Q: The target is a putative phage protein from Pectinatus, predicted to act in DNA packaging, or possibly one domain of it.

Target sequence: MIVEITETKTYLRVDGDYDDALIKGLMLAGQEICLGILRVEESEADAKNEQLRTAIFYAVSYLYEHREEADHAALVRTLKALLSSIRKEAF

Starting nanobody, numbered sequentially: DVQLVESGGGVVQPGGSLRLSCVASGYISGIFIFGWYRQAPGKEREKVAHIYYDGATMYADSAKGRFTISRDESKNTVYLQMNSLRPEDTAAYYCRALSLDDIRFYWGQGTLVTVSS

Backbone model:
């Protein structure tokens, strides 16, 4: 995992452990979406890259708040914008 | 909500070809990634190929030049064309989907591919 659950919960402003299973699932999905946009494997990703980390946190936050009403196209557009500085032209 | 069913596995000789199919049922318009994975006996499951929502593909090094992932949206089906098969390709092959509609990973039950003389 590129991000850890404790820092993710801090980003989400969640204090308890009640939603840990949900949040872990969203972290994995958010990571897979971002890596898919970049067309890279987790082993190839720079886990310290702040733009990648921000994009993952954004995806998790969006999905945590809007699961039932999520606009997936808008989410992907926002993530593409957040990742634009590290996205290779050869995609 | 999404159910994946693989087919097309079997026994082939080295150098042979197989085409695996993965039929998705349920709501599939929110699928961000379809993928093929494999697990050989005693080995960890590994990615073989991905096809993304926009049609782009990625392949593991072991699959490049020999395997092709494709999608037929009209049939809700993802294919893996495997050519020039080798004994090391022997594995259970699994289809995987990441659905954005419910933010879940779905796996099929697998189809066995055996490459032996």
């Amino acid at each position: 995992m590129i991000v850890e659950i404790t820092e993710t919960k801090t980003y989400l402003r969640v204090d308890g452990d009640y939603d840990d299973a949900l949040i872990k699932g969203l972290m994995l999905a958010g990571q897979e979406i971002c890596l898919g946009i970049l067309r890279v494997e987790e082993s190839e990703a720079d886990a310290k890259n702040e733009q990648l980390r921000t994009a993952i946190f954004y995806a998790v936050s969006y999905l945590y708040e809007h699961r039932e009403e999520a606009d997936h196209a808008a989410l992907v557009r926002t993530l593409k914008a957040l990742l634009s500085s590290i996205r290779k032209e050869a995609f | 909500d999404v159910q994946l069913v693989e087919s097309g596995g079997g026994v082939v000789q080295p150098g042979g070809s197989l085409r695996l199919s993965c039929v998705a049922s349920g709501y599939i318009s929110g699928i961000f990634i379809f993928g093929w994975y494999r697990q050989a006996p005693g080995k960890e499951r590994e990615k073989v190929a991905h096809i993304y929502y926009d049609g782009a593909t990625m392949y593991a090094d072991s699959a490049k030049g020999r395997f092709t992932i494709s999608r037929d949206e009209s049939k809700n089906t993802v294919y893996l064309q495997m050519n020039s098969l080798r004994p090391e390709d022997t594995a259970a092959y699994y289809c995987r989907a990441l659905s954005l509609d419910d933010i879940r990973f779905y796996w099929g039950q697998g189809t066995l591919v055996t490459v032996s003389s």

A: Every structure and outcome here is computed by a model, not measured in an experiment.

Q: Could the mutation L98→I, in the nanobody's CDR3, boost binding?

A: No, it is predicted to reduce binding, so the starting design remains the template. L98 rests against target A29, whereas the isoleucine variant cannot be placed reliably. Isoleucine branches closer to the backbone, which may fit this spot poorly.

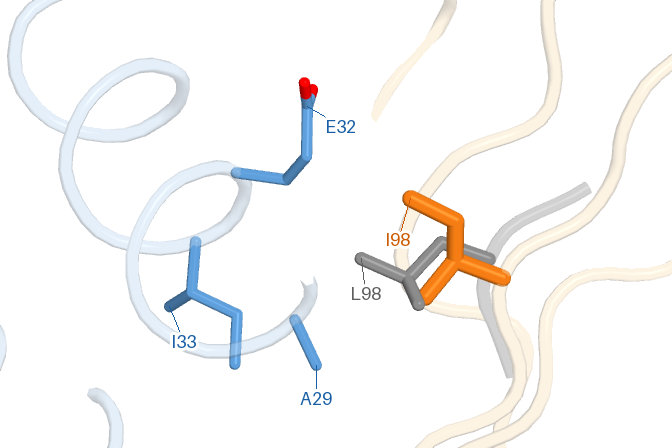
L98→I beside target A29, E32 and I33, with the old side chain gray, the new one orange and target residues blue. Here and below, any dashes link polar atoms that lie close in one sampled model; the discussion ignores those that don't recur across predictions.

Q: Is the A56→G variant, in CDR2, worse at binding than the template?

A: No, it is predicted to be better, and becomes the template. Both residues only graze target R39, so contacts do not explain the gain. Glycine may let the loop bend more comfortably.

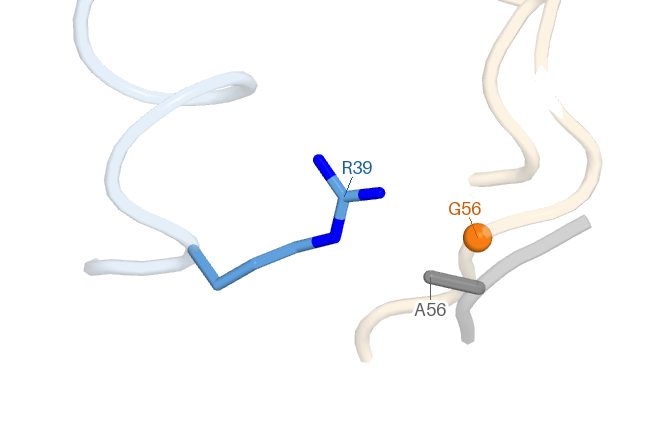
A56→G beside target R39.

Q: Do L100→M and F105→E, both in CDR3, weaken or strengthen the grip?

A: Neither: the predicted grip is essentially unchanged, and the template stays. Methionine keeps leucine's contacts with target I33 and H72 and also reaches V76. Glutamate gives up phenylalanine's packing on target L28, A29 and E32, and puts a negative charge near E32. A gain may offset a loss, but this step cannot separate them.

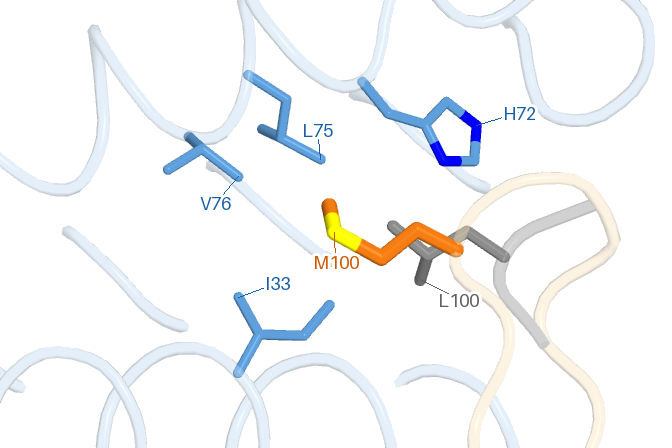
L100→M beside target I33, H72, L75 and V76.

Q: Does F32→Y, in CDR1, favour binding or disfavour it?

A: The prediction strongly disfavours it, so it is dropped. F32 lies against target I33, but with tyrosine no dependable complex emerges. The added hydroxyl may lack room or a polar partner on this greasy surface.

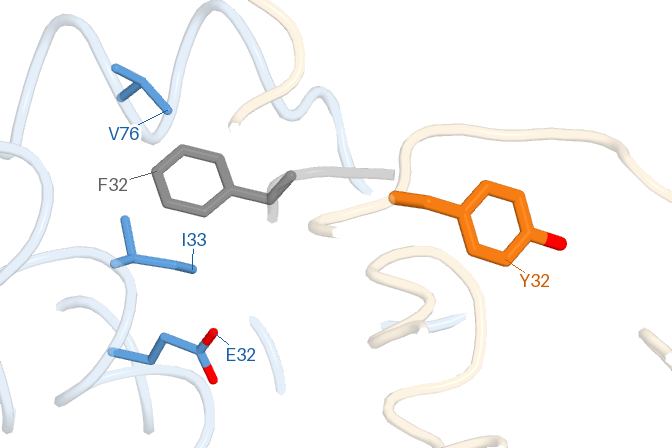
F32→Y beside target E32, I33 and V76.

Q: How would binding shift with G56→A in CDR2 and I103→A in CDR3?

A: It is expected to strengthen, and this becomes the template. The restored A56 leans on target R39. Shortening residue 103 loses target L26 but keeps L63, and the binder's D101 gains a backbone hydrogen bond to target H72. The variant differs from the start only by I103→A, which points to that mutation as the benefit. A smaller residue may let CDR3 settle better.

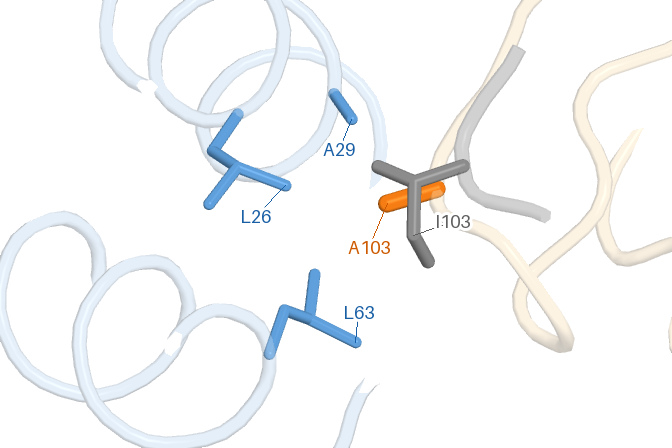
I103→A beside target L26, A29 and L63.

Q: Could A56→G with M58→L, both in CDR2, boost binding?

A: Yes, they are predicted to, and both enter the template. Leucine covers target R39, V40 and E41 just as methionine did, while residue 56 goes back to brushing R39. Glycine helped earlier, so leucine's own contribution is uncertain.

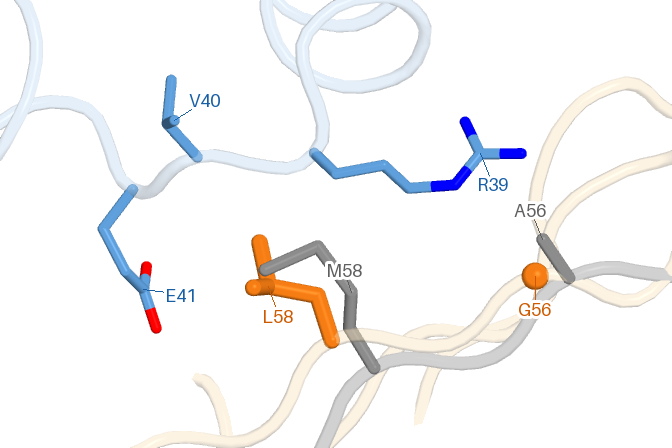
M58→L and A56→G beside target R39, V40 and E41.

Q: Is the Y52→T variant, in CDR2, a worse binder than the template?

A: Yes, it is predicted to be worse, and is discarded. Tyrosine spans target G36 and R39, while threonine reaches only G36. A broad ring probably suits the flat surface that a helix offers at a glycine, and can also lie along the arginine.

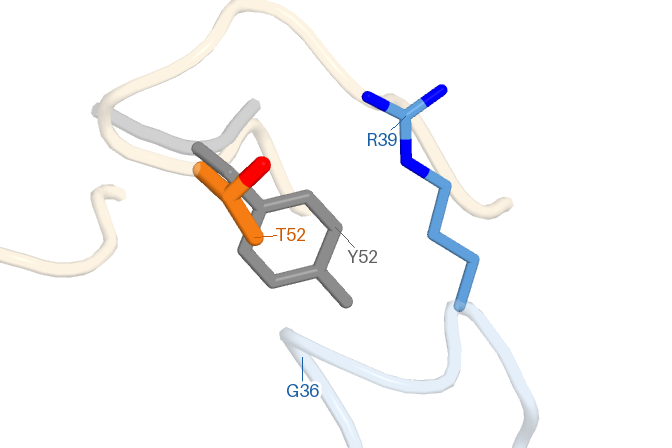
Y52→T beside target G36 and R39.

Q: Do D54→Y in CDR2 and L100→D in CDR3 weaken or strengthen the grip?

A: They greatly weaken the predicted grip, so neither is kept. The model finds no convincing arrangement for this variant. Tyrosine cannot replace D54's salt bridge to target R39, and aspartate brings a charge where L100 nestles against target I33 and H72. Either could be responsible.

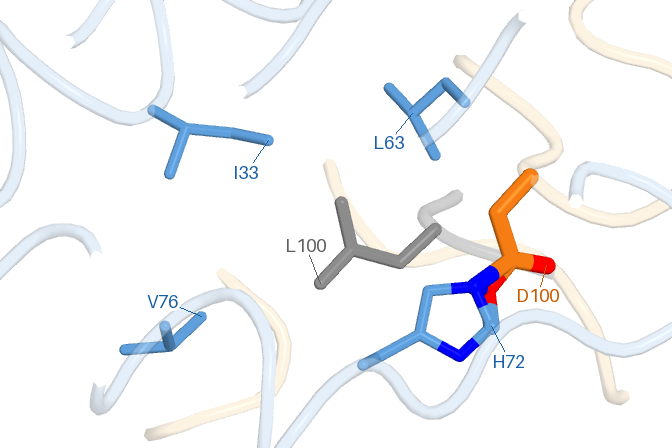
L100→D beside target I33, L63, H72 and V76.

Q: Does pairing D101→G with F105→Y, in CDR3, favour binding or disfavour it?

A: The model disfavours it, and the template stands. Glycine keeps the backbone hydrogen bond to target H72 but loses aspartate's side-chain bond and packing there. Tyrosine still touches target L28 and E32 and gains a hydrogen bond to E32, but leaves A29. Lost packing or a looser loop could outweigh the new bond.

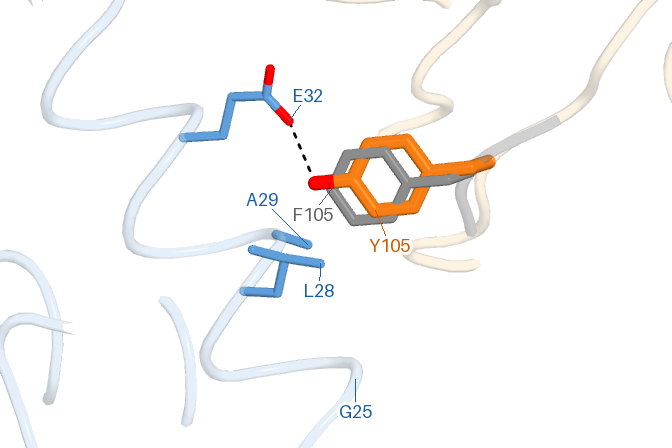
F105→Y beside target G25, L28, A29 and E32.

Q: How would binding shift if CDR2 took on Y53→W?

A: It is expected to weaken, so tyrosine stays. Tryptophan trades a hydrogen bond to target K80 for packing on target I33, I37 and V76. Meanwhile, the binder's F32 loses target I33 and its A103 loses target L63. The larger ring seems to gain its contacts by displacing others.

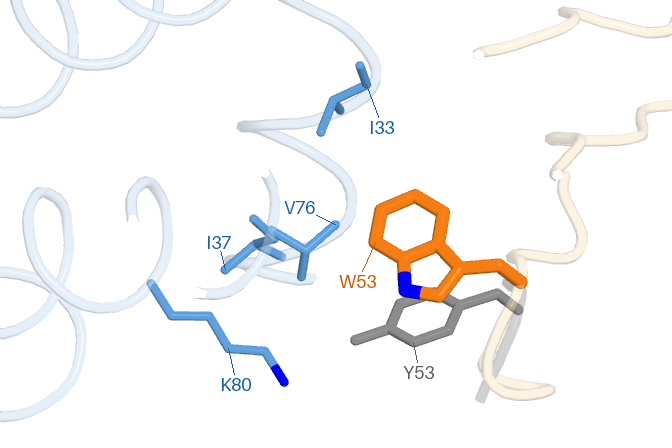
Y53→W beside target I33, I37, V76 and K80.

Q: Could F32→I, in CDR1, boost binding?

A: No, it is predicted to reduce binding sharply, and is left out. In this template, phenylalanine touches target I33 and V76, while isoleucine reaches only I33. Target L63 also changes partners, from the binder's A103 to its L100. With tyrosine also faring badly, this site seems to prefer a flat, wholly nonpolar ring.

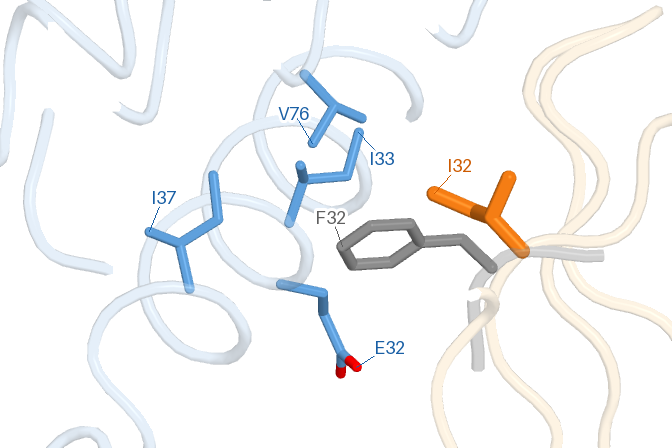
F32→I beside target E32, I33, I37 and V76.

Q: Is the variant with L98→D and L100→I, in CDR3, a worse binder than the template?

A: Yes, it is predicted to be far worse, and neither mutation is retained. Its position on the target is uncertain. The leucines had covered target A29, I33 and H72. Aspartate at 98 could be costly to bury near the acidic target E32, and isoleucine at 100 may be the wrong shape, but their effects are not separated.

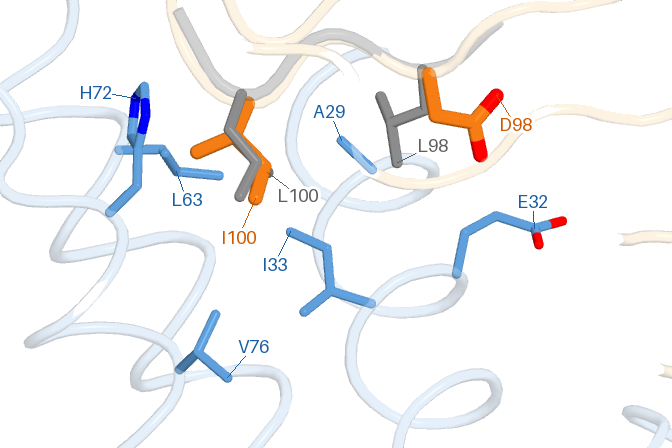
L100→I and L98→D, laid onto the earlier design's pose, beside target A29, E32, I33, L63, H72 and V76.

Q: Do L58→Y in CDR2 and D101→T in CDR3 weaken or strengthen the grip?

A: They are predicted to weaken it greatly, so the template is unchanged. Tyrosine keeps only target E41, losing leucine's hold on R39 and V40. Threonine gives up aspartate's hydrogen bonds and packing with target H72, merely skimming it and R67. Both sites lose contact, so the cost cannot be assigned to one.

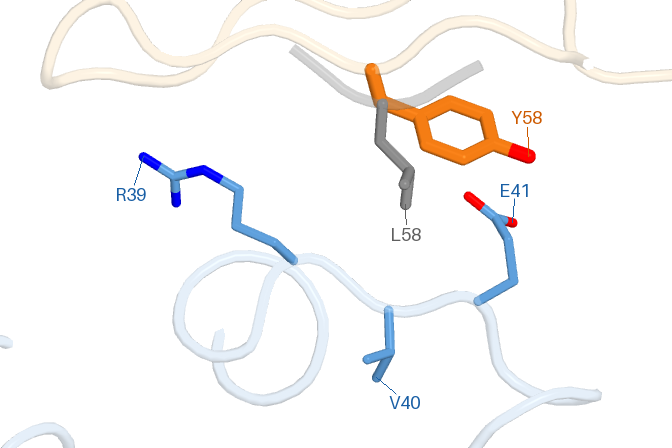
L58→Y beside target R39, V40 and E41.

Q: Does the binder mutation I33→F, in CDR1, favour binding or disfavour it?

A: The prediction favours it, and it joins the template. Both side chains rest on target E32. The neighbouring binder F32 moves from target V76 to G36, and binder R96 loses its salt bridge to target E32. The ring may seat CDR1 better against the helix, though the contacts alone do not account for the gain.

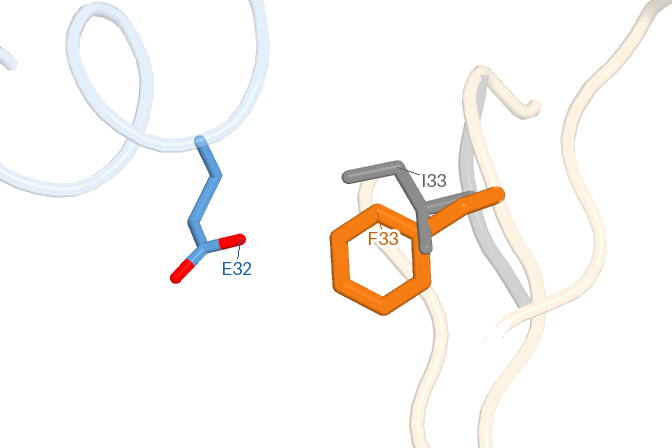
Binder I33→F beside target E32.

Q: How would binding shift with D54→T in CDR2 and A103→D in CDR3?

A: It is expected to weaken severely, so both are dropped. No trustworthy binding geometry is found. Threonine lacks the charge for D54's salt bridge to target R39, and aspartate places a charge where A103 meets the hydrophobic target L63. Either or both may do the damage.

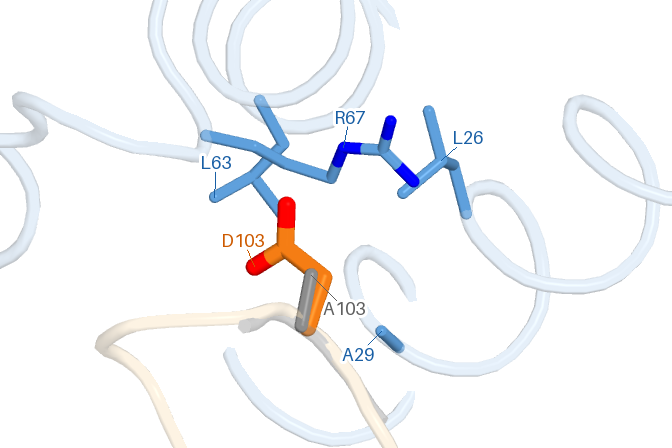
A103→D, laid onto the earlier design's pose, beside target L26, A29, L63 and R67.

Q: Could D101→W, in CDR3, boost binding?

A: No, predicted binding stays level, and aspartate is retained. Tryptophan loses the side-chain hydrogen bond and packing with target H72, only lightly touching it and R67. Those contacts therefore seem dispensable, which cautions against blaming their loss for the earlier declines with glycine and threonine.

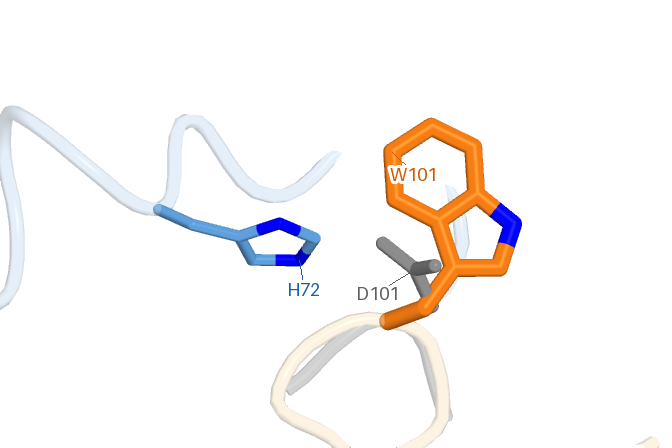
D101→W beside target H72.

Q: Which design is best overall?

A: The current template, carrying I33→F, A56→G, M58→L and I103→A. It is predicted to bind far better than the start, with a confidently modelled interface.

Final sequence: DVQLVESGGGVVQPGGSLRLSCVASGYISGIFFFGWYRQAPGKEREKVAHIYYDGGTLYADSAKGRFTISRDESKNTVYLQMNSLRPEDTAAYYCRALSLDDARFYWGQGTLVTVSS

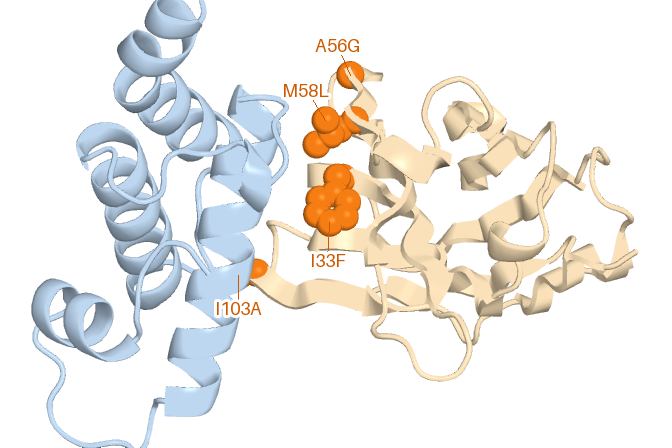
The final complex, with the target pale blue, the binder pale orange and side chains that differ from the start as orange spheres.

Q: What does this target want from a binder?

A: The predictions favour well-fitted nonpolar side chains along the target helix running from L28 to G36. In the binder, that means phenylalanine at 32 and 33, leucine at 98 and a small alanine at 103, facing target L63. L100 and F105 extend this surface, though neither was changed alone.

Around the target's R39–E41 loop, they favour Y52's ring, glycine at 56 and leucine or methionine at 58. Polar contacts come from binder Y53 to target K80 and binder D54 to target R39. Both variants lacking D54 fared badly, though each carried another mutation. Position 101 appears more forgiving.

The predictions argue against tyrosine or isoleucine at 32, isoleucine at 98, threonine at 52 and tryptophan at 53. On evidence from paired mutations only, they also warn against tyrosine at 58 and aspartate at the hydrophobic positions 98, 100 and 103.